Target, quinol monooxygenase YgiN from Streptomycetaceae: MPLTVVARFEAGPGQEDRLRTELEAMIEPSVDEPGCLAYELYVDPNRPGRMAVVEEWTCRPAFERHAAGAYRRRVADLLAGPVTVQYLTES

Starting antibody Fv: VH: QVQLQQWGAGLLKPSETLSLTCAVYGGSLGNDWWSWIRQPPGKGLEWIGEIHVDGTANYNPSLKSRVTMSVDTSKNQFSLKVSSVTAADTAVYFCARRLGIYFHFDVWGKGTTVTVSS VL: QSVLTQPPSASGTPGQRVSISCSGSSSNIELNFVWWYQQLPGTAPKLLIFDDDERPSGVPDRFSGSKSGTSASLAISGLRSEDEADYYCAASDFSLNAVVFGTGTKVTVL

This is the structural model for those sequences.
């Protein structure tokens, strides 16, 4: 069954614009990844260092591959702390 | 440092339900996945399944019809139930943390030996 | 159920290099990261390698991992008596939506 994920990012000091640019640049390649069903970036206009990506994947291993490239490698140095992930399921 | 302590009944009769609990110390159930893995005597490791604090669970397809996992956030614990046990369920059972967005098992319980008698 | 295939045993004398293969498929090793676990007798497994070739803090650099296609390998250089253990590869499997472990390799130090 599809997996819905909310990934939350907090930019390190002075890294807000760079983080936003990198996350924006990730949208098209992420949509093309095997197993990606949806990938949408949200930025808090009152707290520009806080961003979220709402994602939908066919299964958890598909998200696992994405997280390694995107969150652990590409943007990791721009963050104040680790990416936090929330899984959304309707009971 | 996060530590796991596990317990449950070690001797069962065929057709009974195996029930194990794992308590998390030095951290919360939070952003990680919590797993059960078993190892029959003299054999390799078999992943049973995993659960997230929001109640989402994934189970090994070969065991899925008999396995239920649950989380108790008030006690910072997670649990495994395996119904209709047979001698094939005799094993050491480990709980383990599947770390955040890395997904490897970085913290393990010490294991609980479960024996299903004939 | 697919499992990852490892040789049942490997051996070497102190100081030698031992390699352990792990054979899988496109739905696990090729698409997903490989992990390696060391299990000393009577203990729980311990993470040795993650993300195909990364070492956690505290793991000596004489342990190394690699991956090519649907196969992975763990190498132990400078073999020591404390390396005598069982070793398991593991990966997520896209088709099963599950974690799969290798069959295990017992390393003996002669």
């Amino acid at each position: 069954m599809p997996l819905t994920v909310v990934a939350r990012f907090e930019a390190g000091p002075g890294q807000e614009d760079r983080l936003r640019t990198e996350l924006e640049a990730m949208i098209e390649p992420s949509v093309d990844e095997p197993g990606c069903l949806a990938y949408e970036l949200y930025v808090d206009p009152n707290r520009p260092g806080r961003m979220a990506v709402v994602e939908e994947w066919t299964c958890r291993p598909a998200f696992e591959r994405h997280a390694a490239g995107a969150y652990r490698r590409r943007v990791a140095d721009l963050l104040a702390g680790p990416v936090t992930v929330q899984y959304l399921t309707e009971s | 440092q996060v530590q796991l302590q596990q317990w449950g009944a070690g001797l069962l009769k065929p057709s009974e339900t195996l029930s194990l609990t794992c308590a998390v110390y030095g951290g919360s159930l939070g952003n990680d996945w919590w797993s059960w893995i078993r190892q029959p005597p003299g054999k390799g490791l078999e992943w049973i399944g995993e659960i997230h604090v929001d109640g989402t669970a994934n189970y090994n397809p070969s065991l899925k019809s008999r396995v239920t996992m649950s989380v108790d956030t008030s006690k910072n614990q997670f649990s495994l139930k395996v119904s209709s046990v047979t001698a094939a369920d005799t094993a050491v059972y480990f709980c383990a943390r599947r770390l955040g967005i890395y997904f490897h098992f970085d913290v393990w319980g010490k294991g609980t030996t479960v024996t299903v008698s004939s | 159920q697919s499992v990852l295939t490892q040789p049942p045993s490997a051996s070497g004398t102190p100081g030698q290099r031992v390699s352990i293969s792990c054979s899988g498929s496109s739905s696990n090793i090729e698409l997903n990261f490989v992990w390696w676990y060391q299990q000393l007798p009577g203990t729980a497994p311990k993470l040795l390698i993650f993300d195909d070739d990364e070492r956690p803090s505290g793991v000596p650099d004489r342990f190394s991992g690699s991956k090519s296609g649907t196969s992975a390998s763990l190498a132990i250089s400078g073999l020591r008596s404390e390396d005598e253990a069982d070793y398991y590869c593991a990966a997520s499997d896209f088709s099963l939506n599950a974690v799969v472990f290798g069959t295990g390799t017992k390393v003996t130090v002669l």

The site is a mostly helical stretch of the target from Arg60 to Arg73, rich in arginine but with acidic Glu64 in its midst, bordered by strand residues Val85 and Tyr87 and loop residues such as Pro34 and Cys59. Binder residues are marked HC (heavy chain) or LC (light chain), and unmarked residues belong to the target. Numbering is sequential along each chain and follows no antibody scheme. All structures and binding effects here are computed predictions, not experimental findings.

## Trial 1: LC D93G

LC D93G is predicted to bind far more weakly than the starting design, the first incumbent. LC Asp93 only grazes Pro61, yet the variant has no reliable pose. Glycine may loosen CDR-L3, whose neighbouring residues do engage the target.

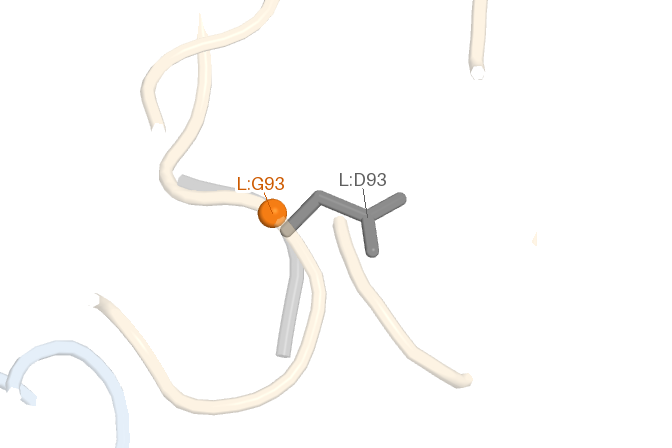
LC D93G overlaid on the incumbent's pose, old side chain gray and new orange, with no target residue (blue in other close-ups) near enough to draw. Dashes in these pictures mark polar contacts in a single prediction; the description keeps to bonds found in a majority of the models.

## Trial 2: HC N31W and LC S92N

Together, HC N31W and LC S92N greatly underperform in silico. HC Asn31 hydrogen-bonds to the Val85 backbone, while LC Ser92 rests against Pro61 and hydrogen-bonds to Glu64. Both replacements are larger, but the variant cannot be placed confidently and their effects cannot be separated.

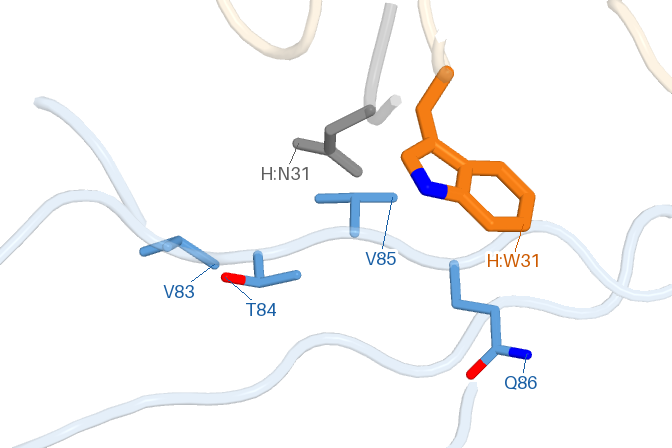
HC N31W beside target Val83, Thr84, Val85 and Gln86.

## Trial 3: LC S92D

With LC S92D, predicted binding is sharply reduced. No dependable pose emerges, but a carboxylate replacing the serine hydroxyl would probably repel Glu64.

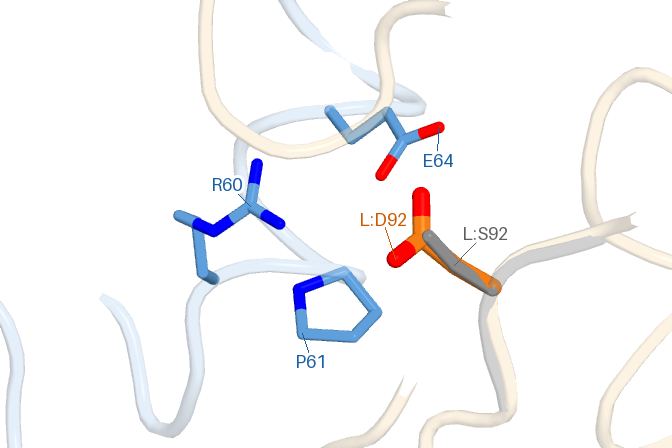
LC S92D overlaid on the incumbent's pose, with target Arg60, Pro61 and Glu64.

## Trial 4: LC S92T

LC S92T is predicted to impair binding. Threonine keeps a hydroxyl, yet the pose becomes uncertain. Its extra methyl may crowd the space beside Pro61 and Glu64.

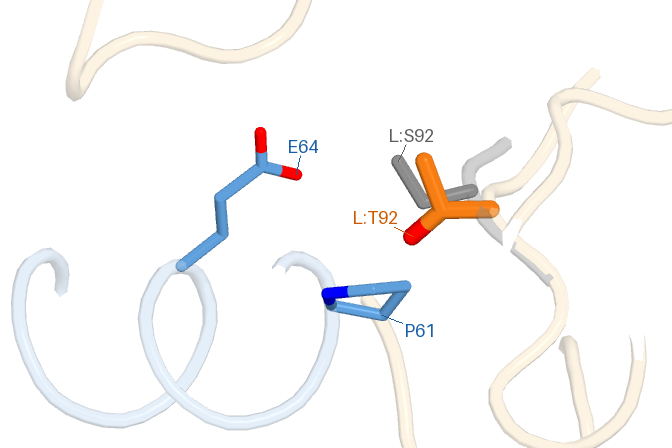
LC S92T near target Pro61 and Glu64.

## Trial 5: LC D93W and LC N97A

Pairing LC D93W with LC N97A is predicted to diminish binding greatly. Both original residues brush Pro61, and LC Asn97 also skims Cys59 and Arg60. Such light contacts do not explain the drop, and the variant offers no trustworthy pose.

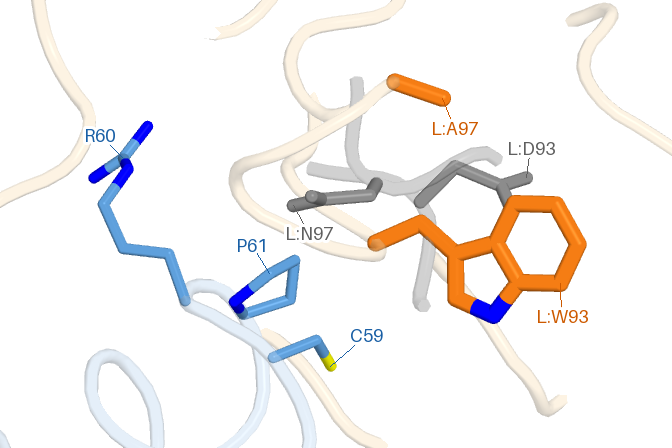
LC D93W and LC N97A overlaid on the incumbent's pose, with target Cys59, Arg60 and Pro61.

## Trial 6: HC Y102R

HC Y102R leaves predicted binding about unchanged. Like the tyrosine, the arginine lies against Arg72, despite their matching charges. HC Phe103 trades Arg60 for Ala67, HC Ile101 stops packing against Arg72, and HC Thr56 loses its hydrogen bond to Thr89. The incumbent keeps tyrosine.

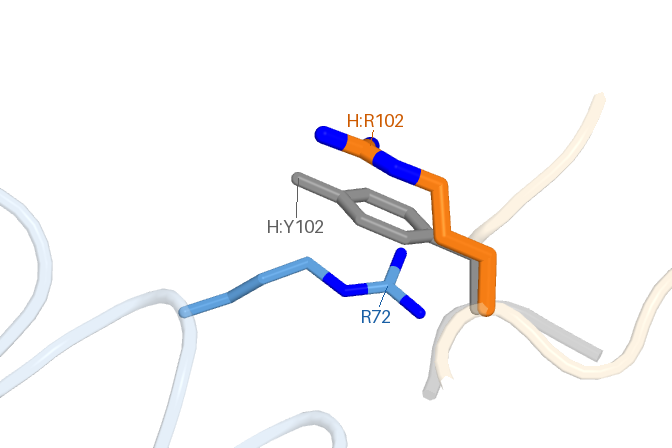
HC Y102R beside target Arg72.

## Trial 7: HC R98K

HC R98K underperforms heavily in silico. HC Arg98 forms a salt bridge with Glu64 and lies against the similarly charged Arg60. Lysine keeps the charge, but with no reliable pose the cause of the drop is unclear.

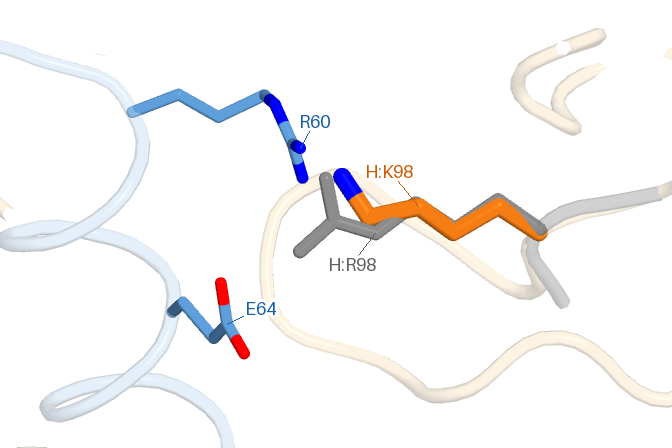
HC R98K overlaid on the incumbent's pose, with target Arg60 and Glu64.

## Trial 8: HC Y102F

The HC Y102F variant is predicted to bind more weakly. It removes only the hydroxyl from the tyrosine that leans on Arg72, yet its placement is uncertain. That hydroxyl has no modelled hydrogen bond to the target, so the contacts leave this unexplained.

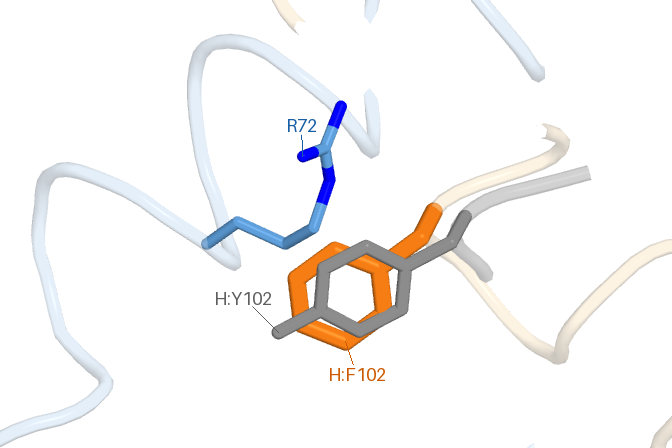
HC Y102F beside target Arg72.

## Trial 9: HC I101L

HC I101L is predicted to improve binding and is carried forward. Isoleucine touches Arg72 and Val85, whereas leucine touches Phe63, Ala67 and Arg72 and keeps the hydrogen bond from its own backbone to Arg72. Moving the side-chain branch outward may fit this largely nonpolar patch better, even though HC Asn31 and HC Thr56 lose their hydrogen bonds to the target.

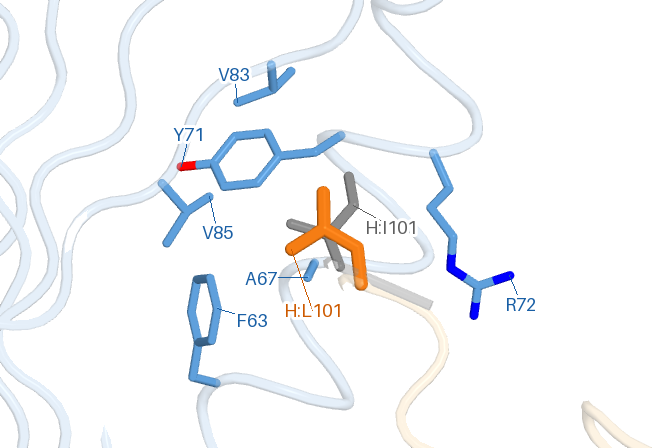
HC I101L among target Phe63, Ala67, Arg72 and Val85.

## Trial 10: LC F94D

LC F94D is predicted to boost binding greatly and joins HC I101L in the incumbent. Phenylalanine contacts Pro34, Cys59 and Ala62. Aspartate stays against Cys59 and adds a salt bridge to Arg65, suggesting that charge pairing is worth more here than nonpolar bulk. Elsewhere, LC Leu31 reaches Pro34, HC Asn58 replaces HC Phe103 against Arg60, and HC Leu101 leaves Phe63 and Ala67.

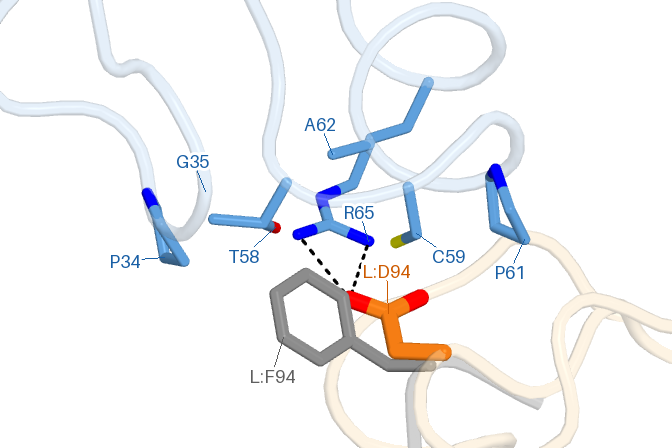
LC F94D with target Pro34, Cys59, Ala62 and Arg65.

## Trial 11: LC N32I

Predicted binding is greatly reduced by LC N32I. Asparagine hydrogen-bonds to Arg65, while isoleucine only presses against Pro61, Glu64 and Arg65. Covering charged groups without offering a polar partner is probably costly. The backbone hydrogen bond from HC Leu101 to Arg72 also disappears, although HC Asn31 regains its bond to Val85.

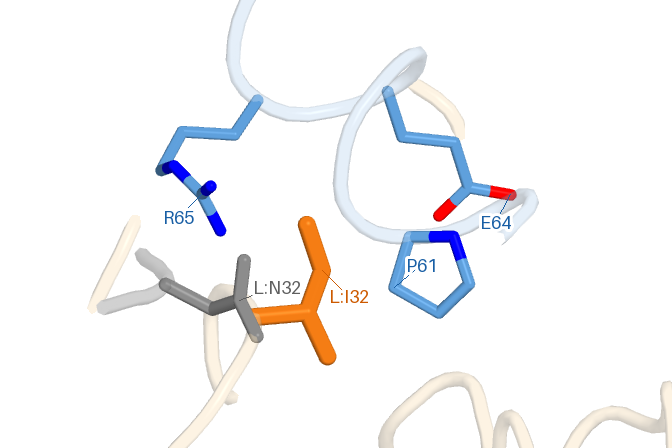
LC N32I near target Pro61, Glu64 and Arg65.

## Trial 12: LC S92H

LC S92H is predicted to impair binding severely. No reliable pose is found, and the ring is plausibly too large for serine's place by Pro61 and Glu64. Limited room would also fit the results with aspartate, threonine and asparagine.

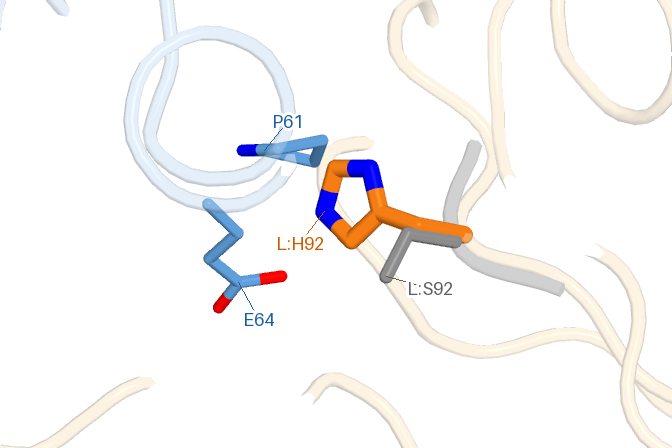
LC S92H overlaid on the incumbent's pose, with target Pro61 and Glu64.

## Trial 13: HC F103R

With HC F103R, the Fv is predicted to bind far more weakly. The phenylalanine ring sits on Glu64 and Ala67. Arginine might in principle pair with Glu64, but the variant has no convincing pose, suggesting that this spot prefers an uncharged surface.

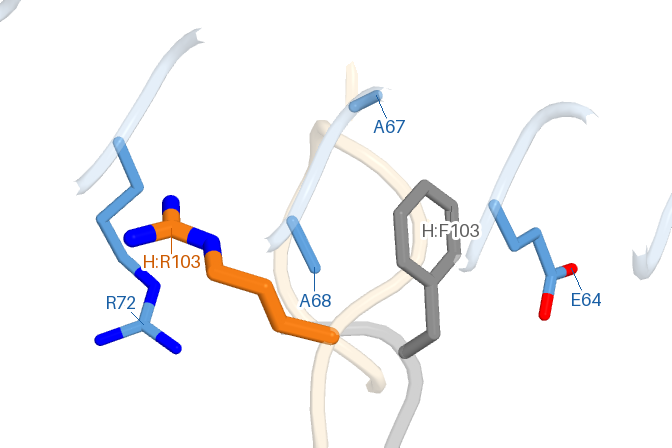
HC F103R with target Glu64, Ala67, Ala68 and Arg72.

## Trial 14: LC L31I

Predicted binding is essentially unchanged by LC L31I. Both isomers contact Pro34 and Arg65, so branching seems to matter little here. The incumbent retains leucine.

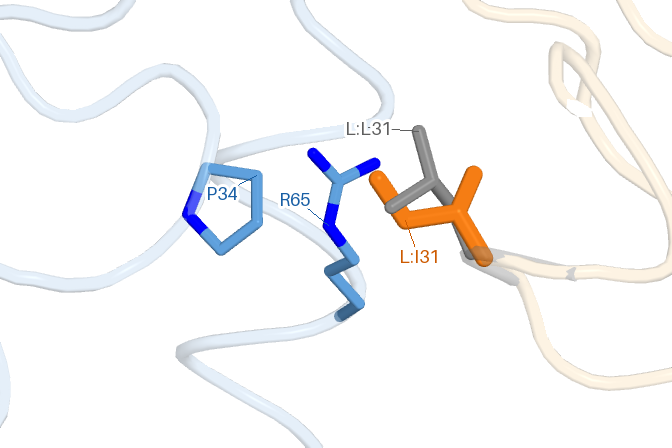
LC L31I beside target Pro34 and Arg65.

## Trial 15: HC D54N and HC R98K

The combination of HC D54N and HC R98K outperforms the incumbent in silico, and both mutations are kept. HC Asp54 hardly reaches Tyr87, whereas asparagine hydrogen-bonds to its backbone. HC Lys98 preserves the Glu64 salt bridge without arginine's close approach to Arg60. HC Asn31 recovers its Val85 bond and HC Phe103 reaches Ala68, while LC Ser92 loses its Glu64 bond and HC Asn58 leaves Arg60.

Added backbone bonds and less repulsion may both help, but neither mutation can be credited separately. HC R98K alone greatly reduces predicted binding in the starting design, so its effect may depend on the surrounding sequence.

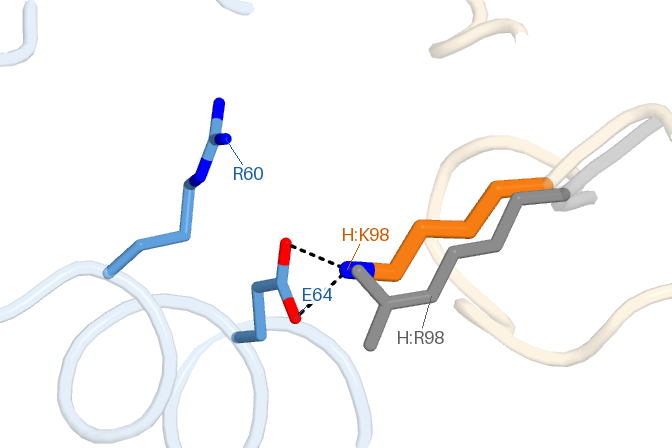
HC R98K with target Arg60 and Glu64.

## Trial 16: HC Y102W and HC F103D

HC Y102W plus HC F103D is predicted to diminish binding sharply. In the incumbent, HC Tyr102 meets Arg72 and HC Phe103 covers Glu64, Ala67 and Ala68. The variant cannot be placed reliably. Aspartate near Glu64 is a plausible cause, though tryptophan's bulk may contribute.

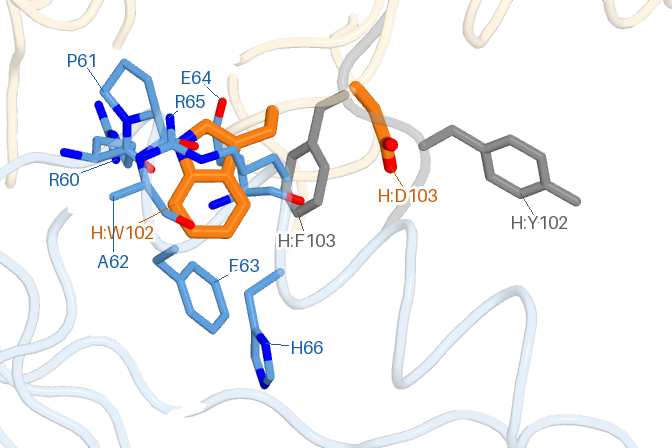
HC Y102W and HC F103D overlaid on the incumbent's pose, with target Arg60 through His66.

## What the predictions favor

The best design overall carries HC D54N, HC R98K, HC I101L and LC F94D. It has a confidently modelled interface and is predicted to bind far more tightly than the start.

Final sequence: VH: QVQLQQWGAGLLKPSETLSLTCAVYGGSLGNDWWSWIRQPPGKGLEWIGEIHVNGTANYNPSLKSRVTMSVDTSKNQFSLKVSSVTAADTAVYFCARKLGLYFHFDVWGKGTTVTVSS VL: QSVLTQPPSASGTPGQRVSISCSGSSSNIELNFVWWYQQLPGTAPKLLIFDDDERPSGVPDRFSGSKSGTSASLAISGLRSEDEADYYCAASDDSLNAVVFGTGTKVTVL

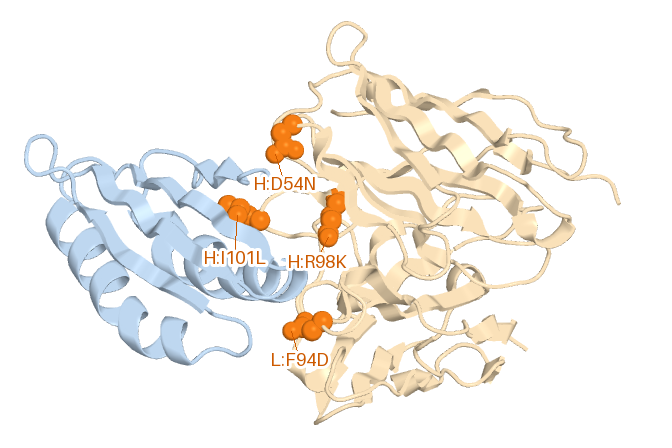
The whole final complex, target pale blue and binder pale orange, with side chains that differ from the start as orange spheres.

The predictions favor complementary partners for the target's charges: HC Glu50 for Arg60, HC Lys98 for Glu64, LC Asp94 and LC Asn32 for Arg65, and LC Asp51 for Arg72 and Arg73. Lysine at HC 98 is supported only alongside the other retained mutations.

Against the helical surface, they favor leucine at HC 101, tyrosine at HC 102 (arginine does about as well in the starting design) and phenylalanine at HC 103. Along the strand, asparagines at HC 31 and HC 54 bond to the target backbone, while aromatic HC Trp33 and HC His52 meet Tyr87. LC 31 accepts leucine or isoleucine.

They disfavor side chains larger than serine at LC 92, glycine at LC 93, a nonpolar replacement at LC 32, phenylalanine at HC 102 and charge at HC 103.